# Designing a minibinder for a nitroreductase domain-containing protein

The target, from unclassified Bacteroidota: MNNLFDIRYSPRALSVKKIDDNIIEDIFKVAGSAPSSYNSQPWRFLILNNSDIFYKMVYDSLSDFNKGWARNASNLIVSITRKKYEHNGADYLHSAYDLGQSVAYLTIRALEHNLYIRQMGGFDVQKLTESLNLNSNFEIITILALGYLGDVKDLEEQYQKIEKLPRSRKPLNEILIKDLNNLK

The starting binder: SFAEEQAAAKEILAKVEAGEPKGYTPEQAERAKLLRFMVKKGAYDLDGPSLSEQLEDLLKEVES

This is the structural model for those sequences.
Amino acid sequence: MNNLFDIRYSPRALSVKKIDDNIIEDIFKVAGSAPSSYNSQPWRFLILNNSDIFYKMVYDSLSDFNKGWARNASNLIVSITRKKYEHNGADYLHSAYDLGQSVAYLTIRALEHNLYIRQMGGFDVQKLTESLNLNSNFEIITILALGYLGDVKDLEEQYQKIEKLPRSRKPLNEILIKDLNNLK
Amino acid sequence: SFAEEQAAAKEILAKVEAGEPKGYTPEQAERAKLLRFMVKKGAYDLDGPSLSEQLEDLLKEVES
Repeated sequence: MNNLFDIRYSPRALSVKKIDDNIIEDIFKVAGSAPSSYNSQPWRFLILNNSDIFYKMVYDSLSDFNKGWARNASNLIVSITRKKYEHNGADYLHSAYDLGQSVAYLTIRALEHNLYIRQMGGFDVQKLTESLNLNSNFEIITILALGYLGDVKDLEEQYQKIEKLPRSRKPLNEILIKDLNNLK
Repeated sequence: SFAEEQAAAKEILAKVEAGEPKGYTPEQAERAKLLRFMVKKGAYDLDGPSLSEQLEDLLKEVES
């Protein structure tokens, strides 16, 4: 079996093909299994397709760049996390960190179903928070696009060119350090 | 942040555009056109190099 960590990437060429509800449930059960401080499980995922009442608010919050490709995704997901611990009301320092672990879990589980995720930071977070009337105990971190792999030829030409741009990762010795003097 | 990256990218793009009339290669001009599209549309990537990084790389290439 191929290593899923070598296969995983964030395509913009996604398909509108409906995802079976059972597959959605499986993916988010795995998201819910991530560790968290005090087992607080601060993550909340608002999952939407284009027929849902909140979909337009989320889509309209996207940058023009993200609107141009994300409309072809089967689902948009608002990834949300809790600001304070429920058990004592204290500031939850690792809240977004714990959300990130849950998103990493669901991303890999989705790939096991031949589903791809692209995370987006290009959206108006303040406007979306207000539009959704989001409870002040929560904050939005990213919007995820979820779908089966689509055909790159269905993207507008400029997005096709962007999809071909090389991707890189920092060398191991830059991320796994033995000495704090190596931090820049 | 999205807003900080947008501002930084627009500033660097202005420098790229100022240099363009003086002789980018066709390849460099096509890269500039693509980067202009991304800046204008508000691109912000979480799984690849930033717009600022890509624009700075183009500037370094044409200034060398």

The site combines a nonpolar patch (target F65, Y159 and I162) with a basic one (target R8, R12, R118 and R169). The binder's second helix meets the first, and the following loop reaches the second. Every structure and outcome here is computed; nothing has been measured.

Substitutions always belong to the binder. Each round modifies the baseline, the best design so far.

## Round 1

Weaker or stronger: the binder with F2I and A43L?

Prediction: Weaker. F2, in the first helix, lies against target S63 and G122, and loop residue A43 against target F65. The variant has no reliable placement, perhaps because it loses a flat ring or because leucine crowds the loop. The baseline stays.

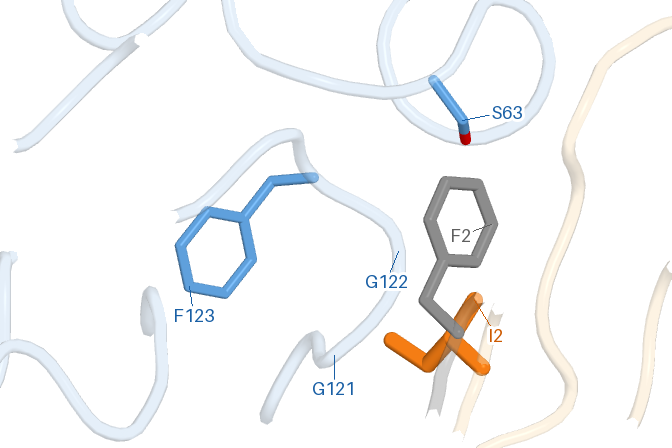
F2I overlaid on the earlier pose near target S63 and G122, with old side chains gray, new ones orange and target residues blue. Each close-up shows one of several predicted models, with close polar atoms joined by dashes; the description keeps to bonds found in a majority of the models.

## Round 2

How does predicted affinity respond to K33N and M38D?

Prediction: It falls. In the second helix, K33 only grazes target Q158, while M38 rests on target I162. The variant's position is uncertain, but aspartate would plausibly put a costly charge against that hydrocarbon surface. Both are dropped.

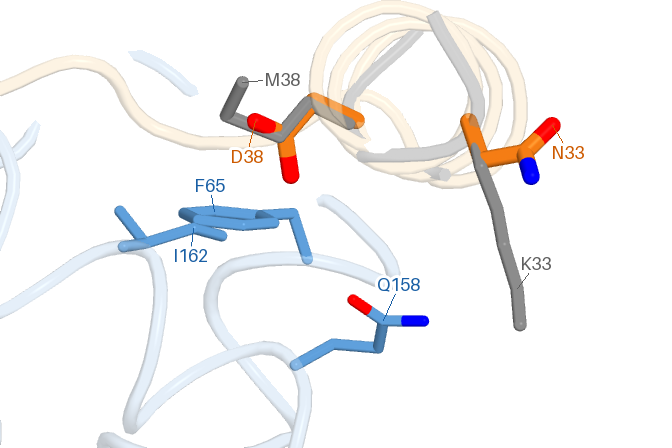
K33N and M38D overlaid on the earlier pose near target F65, Q158 and I162.

## Round 3

True or false: relative to the baseline, G19A and S52T would favor binding.

Prediction: False; binding is about the same. These positions, in the first and third helices, make no lasting target contact before or after. Elsewhere the loop gains contacts with target S168 and loses others, including with M120 and G122. Neither substitution is kept.

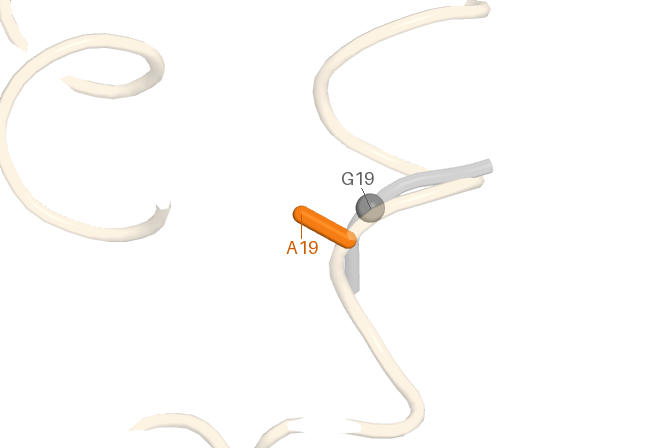
G19A, with no target residue close enough to draw.

## Round 4

What do L34M, F37Q, D47E and Q54Y do to modelled binding?

Prediction: Decline. Helical L34 and F37 both cover target Q158 and I162. Loop residue D47 forms salt bridges with target R8 and R169 and hydrogen-bonds to S10, while third-helix Q54 brushes target L165. Both patches are altered and no dependable pose emerges, so blame cannot be assigned. The baseline stands.

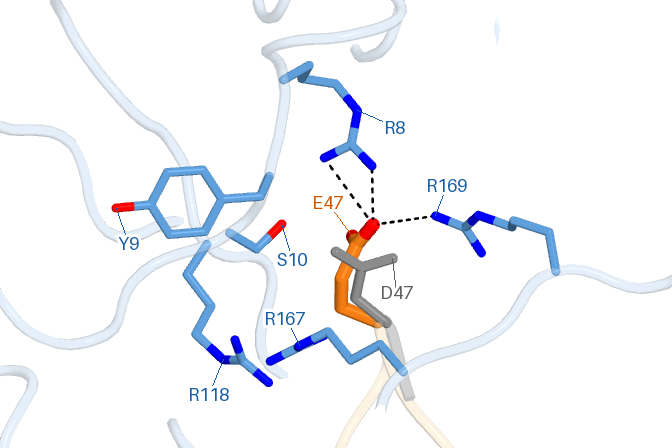
D47E near target R8, S10 and R169.

## Round 5

Statement: F37M and M38L would impair recognition of the target. True?

Prediction: True, recognition suffers. F37 sits among target F65, Q158, Y159 and I162, with M38 also on I162. Both replacements are nonpolar, yet the model cannot seat the variant convincingly, suggesting that shape matters as well as hydrophobicity. Both are discarded.

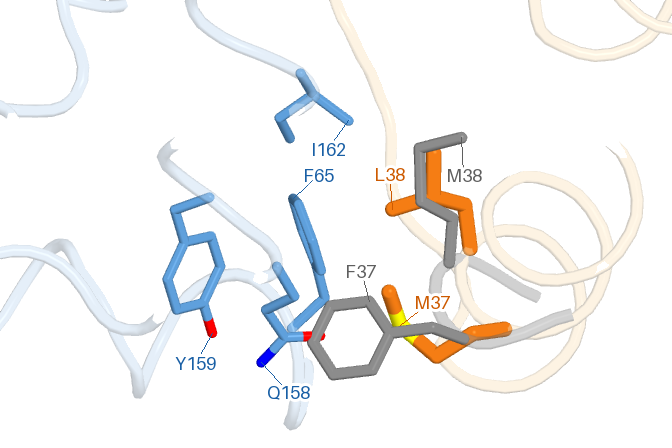
F37M and M38L beside target F65, Y159 and I162.

## Round 6

Does the binder with F37M, K41R, Y44L and D47N come out weaker or stronger?

Prediction: Weaker. K41, ending the second helix, hydrogen-bonds backbone to backbone with target D64 and F65, and loop residue Y44 covers target G121 and G122. No trustworthy pose remains. Losing the rings at 37 and 44, or the charge D47 offers the target's arginines, could explain it. Nothing carries forward.

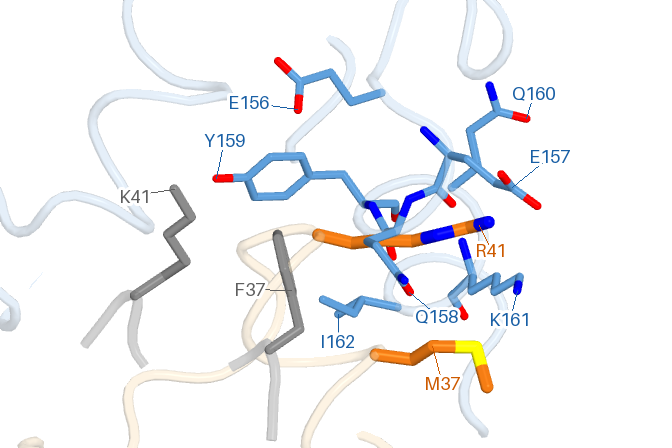
K41R and F37M overlaid on the earlier pose near target Q158, Y159 and I162.

## Round 7

Describe the change in predicted affinity from F2T, L34S, F37N and D45Q.

Prediction: Affinity falls. Smaller polar groups replace the nonpolar packing residues F2, L34 and F37, and glutamine removes the charge that pairs loop residue D45 with target R12 and R118. Any of these could account for the unresolved pose. The baseline holds.

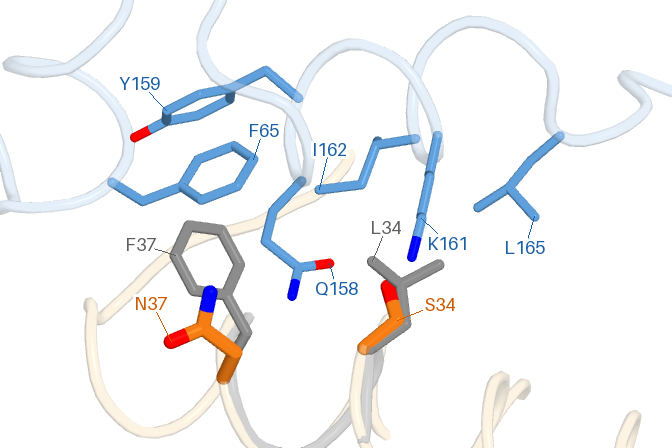
F37N and L34S overlaid on the earlier pose near target F65, K161 and I162.

## Round 8

True or false: K41S, D45E, G48D and P49R would favor binding over the baseline.

Prediction: True. S41 preserves the backbone hydrogen bonds, and E45 keeps the salt bridges to target R12 and R118. Loop positions 48 and 49 previously had no lasting contact; now D48 also pairs with R12 and R118, and R49 skims target S168. Binder M38 additionally reaches target F65, and binder L46 gains a backbone hydrogen bond to R118.

Extra negative charge beside arginines is an appealing explanation, though no substitution is isolated. All four enter the baseline.

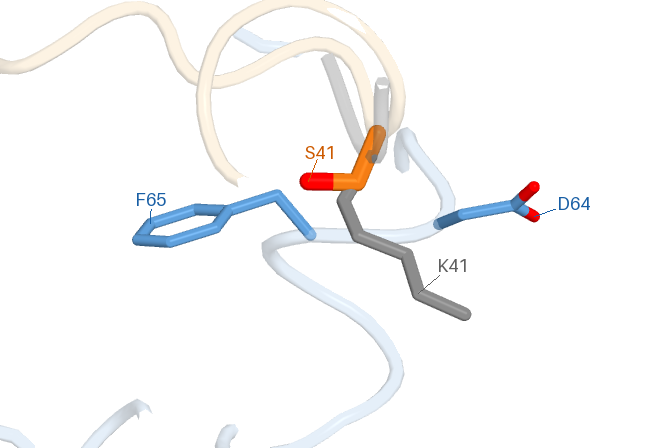
K41S beside target D64 and F65.

## Round 9

Give a verdict on the modelled effect of M38A, A43V, L46V and D48E.

Prediction: Decline, and a steep one. Shortening M38 and loop residue L46 probably sacrifices packing on target F65 and I162, and on Q119 and M120, respectively. Valine adds bulk at 43, and glutamate lengthens the acid that met R12 and R118. The pose becomes unreliable, and all are rejected.

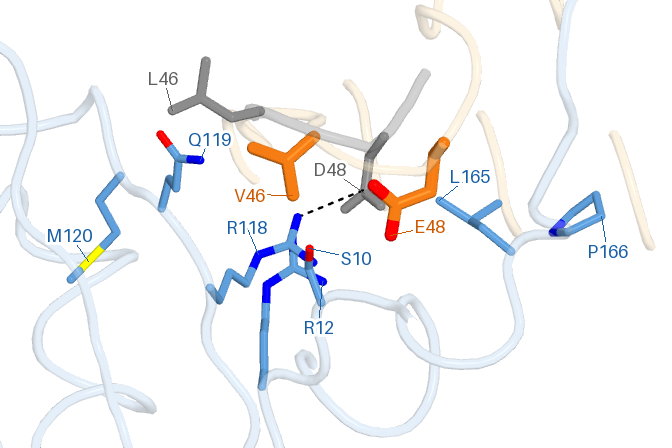
L46V and D48E near target R12, R118, Q119 and M120.

## Round 10

Statement: A43R and R49A would impair target recognition. True?

Prediction: True, severely. R49 has only a glancing contact with target S168, whereas A43 nestles against target F65. The model finds no convincing arrangement. A long, charged side chain at 43 is the likelier problem, though it is not tested alone. Neither is retained.

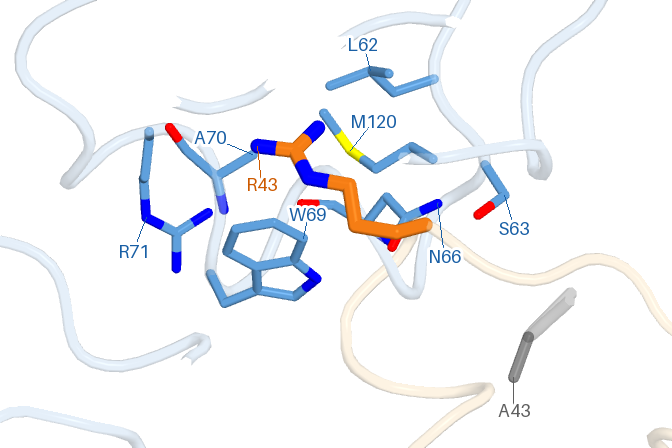
A43R overlaid on the earlier pose near target S63, N66 and W69.

## Round 11

Weaker or stronger: the binder carrying G42D and D48E?

Prediction: Much weaker. G42 opens the loop with a backbone hydrogen bond to target S63, and may need glycine's unusual conformational freedom. E48 keeps the charge but might overshoot target R12 and R118. Without a credible pose, both ideas remain inferences. The baseline is unchanged.

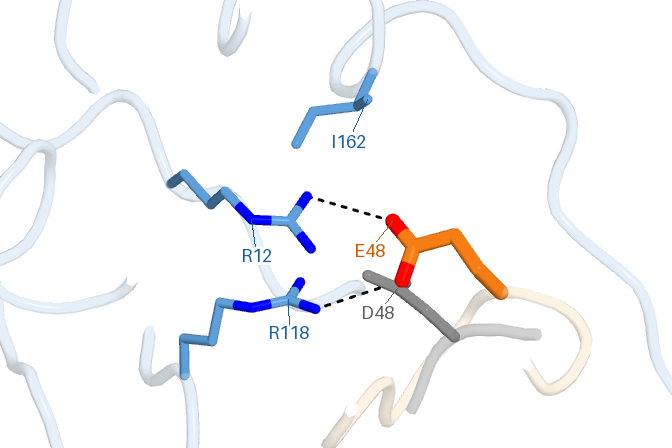
D48E near target R12 and R118.

## Round 12

What happens to predicted affinity with Q6M, E27D, S41K and R49P?

Prediction: It falls sharply. Q6 and E27, in the first and second helices, have no persistent target contact. The other substitutions restore starting residues near target D64, F65 and S168. The variant cannot be placed with confidence, and the contacts do not explain why. None is adopted.

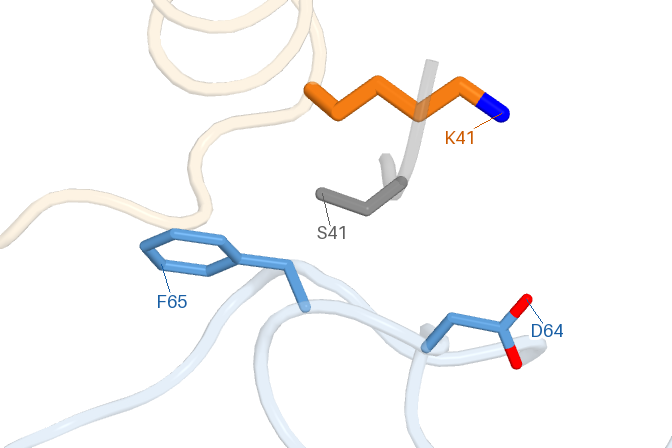
S41K overlaid on the earlier pose beside target D64 and F65.

## Round 13

True or false: S41K with D48G would favor binding relative to the baseline.

Prediction: False; binding is disfavored. The pose is uncertain, but lysine has already supported the backbone bonds at 41, while glycine cannot replace D48's salt bridges to target R12 and R118. That makes the lost acid the more natural suspect. The baseline remains.

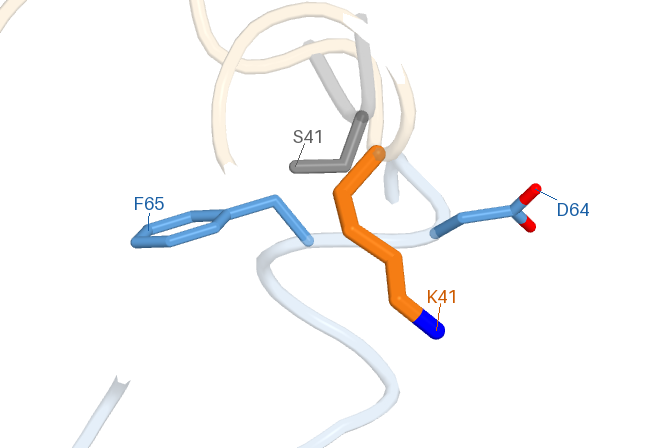
S41K next to target D64 and F65.

## Round 14

Sum up the computed effect of F2Y, G42L, A43Y and D47L.

Prediction: Decline, by a wide margin. F2, on target G122, gains a hydroxyl, and bulky residues replace G42 and A43 beside target S63 and F65. Leucine can supply none of D47's side-chain salt bridges or hydrogen bonding. Crowding and lost charge could both underlie the doubtful placement. All are set aside.

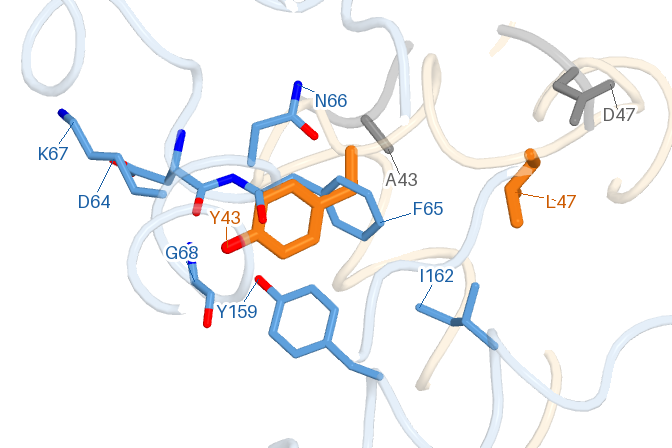
D47L and A43Y overlaid on the earlier pose, with target D64, F65 and N66 among the residues drawn.

## Round 15

Statement: Q6M, S41F, D48G and R49P would impair recognition. True?

Prediction: True, and greatly so. Q6 makes no regular contact, but a large ring replaces S41 beside target D64 and F65, and the loop gives up both D48's acid and R49's light touch on target S168. No firm pose survives to separate these effects. The baseline persists.

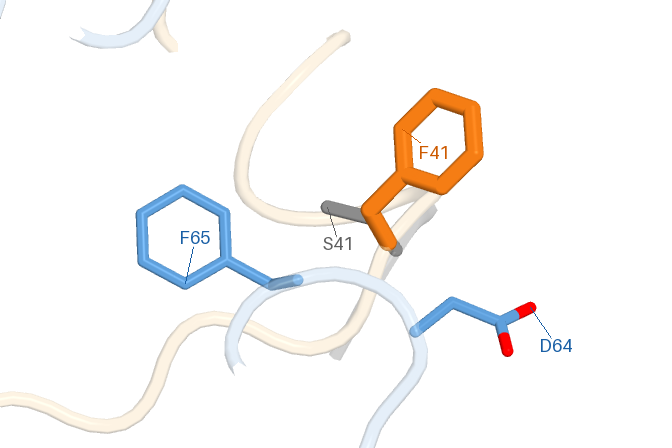
S41F beside target D64 and F65.

## Round 16

Weaker or stronger: the binder with S41K and A43S?

Prediction: Much stronger. K41 keeps the backbone bonds to target D64 and F65, and S43 still rests on F65. Binder D47 gains a backbone hydrogen bond to target R169 and R49 settles onto S168, while the M38 and L46 contacts gained in round 8 disappear.

Serine is small enough, it seems, to fit where leucine, valine, arginine and tyrosine may not. Still, neither substitution is isolated, and the contacts hardly explain so large a gain. Both join the baseline.

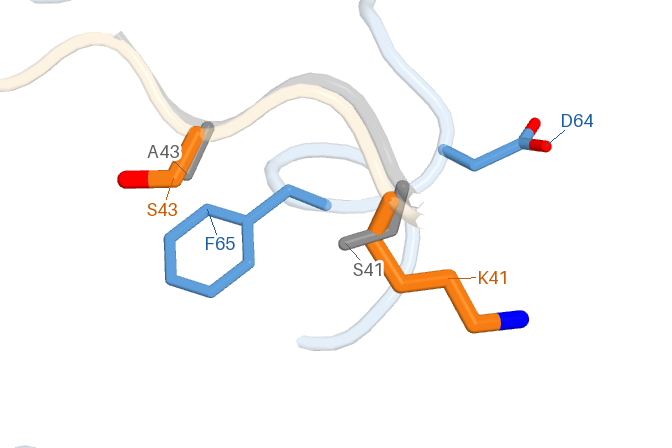
S41K and A43S beside target D64 and F65.

## Round 17

Describe the change in predicted affinity from Q6M and S52T.

Prediction: Affinity rises. Neither position, in the first and third helices, holds a target contact before or after, so the interface offers no explanation. An effect on the binder's own fold is possible. Both are kept.

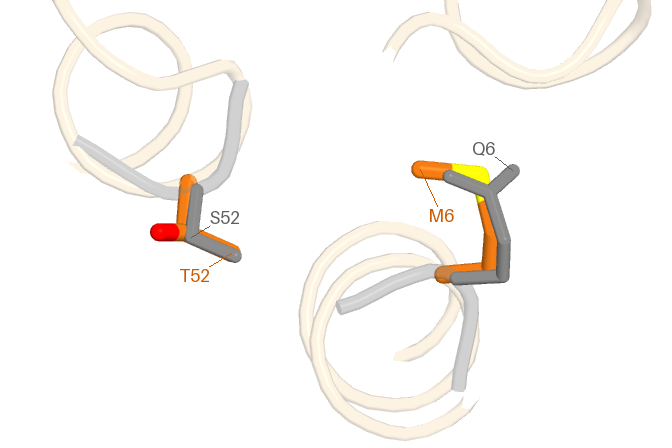
Q6M and S52T, with no target residue near enough to draw.

## What the target wants

The best design overall comes from round 17: SFAEEMAAAKEILAKVEAGEPKGYTPEQAERAKLLRFMVKKGSYELDDRSLTEQLEDLLKEVES

It carries Q6M, A43S, D45E, G48D, P49R and S52T, has a confidently modelled interface, and is predicted to bind far better than the start.

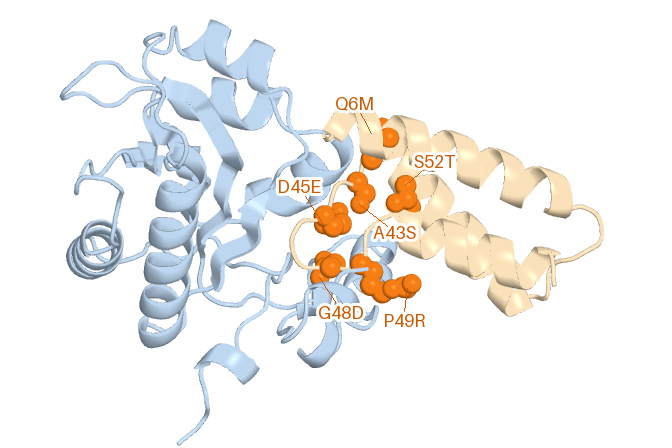
The final complex, with the target pale blue, the binder pale orange and side chains that differ from the start as orange spheres.

The predictions favor nonpolar binder residues L34, F37 and M38 over the target patch around I162, with binder E30 pairing with target K161. They favor acids at binder 45, 47 and 48 facing the target's arginines, particularly aspartate at 47 and 48. Binder F2 and Y44 lay rings over target G122, and L46 covers Q119 and M120.

Between the patches, the models prefer glycine at binder 42 and a small residue at 43, while 41 hydrogen-bonds through its backbone as either lysine or serine. They disfavor bulk at 42 and 43, polar replacements on the nonpolar patch, and removal of the loop's acids. Because substitutions always come in groups, each single-position preference remains an inference.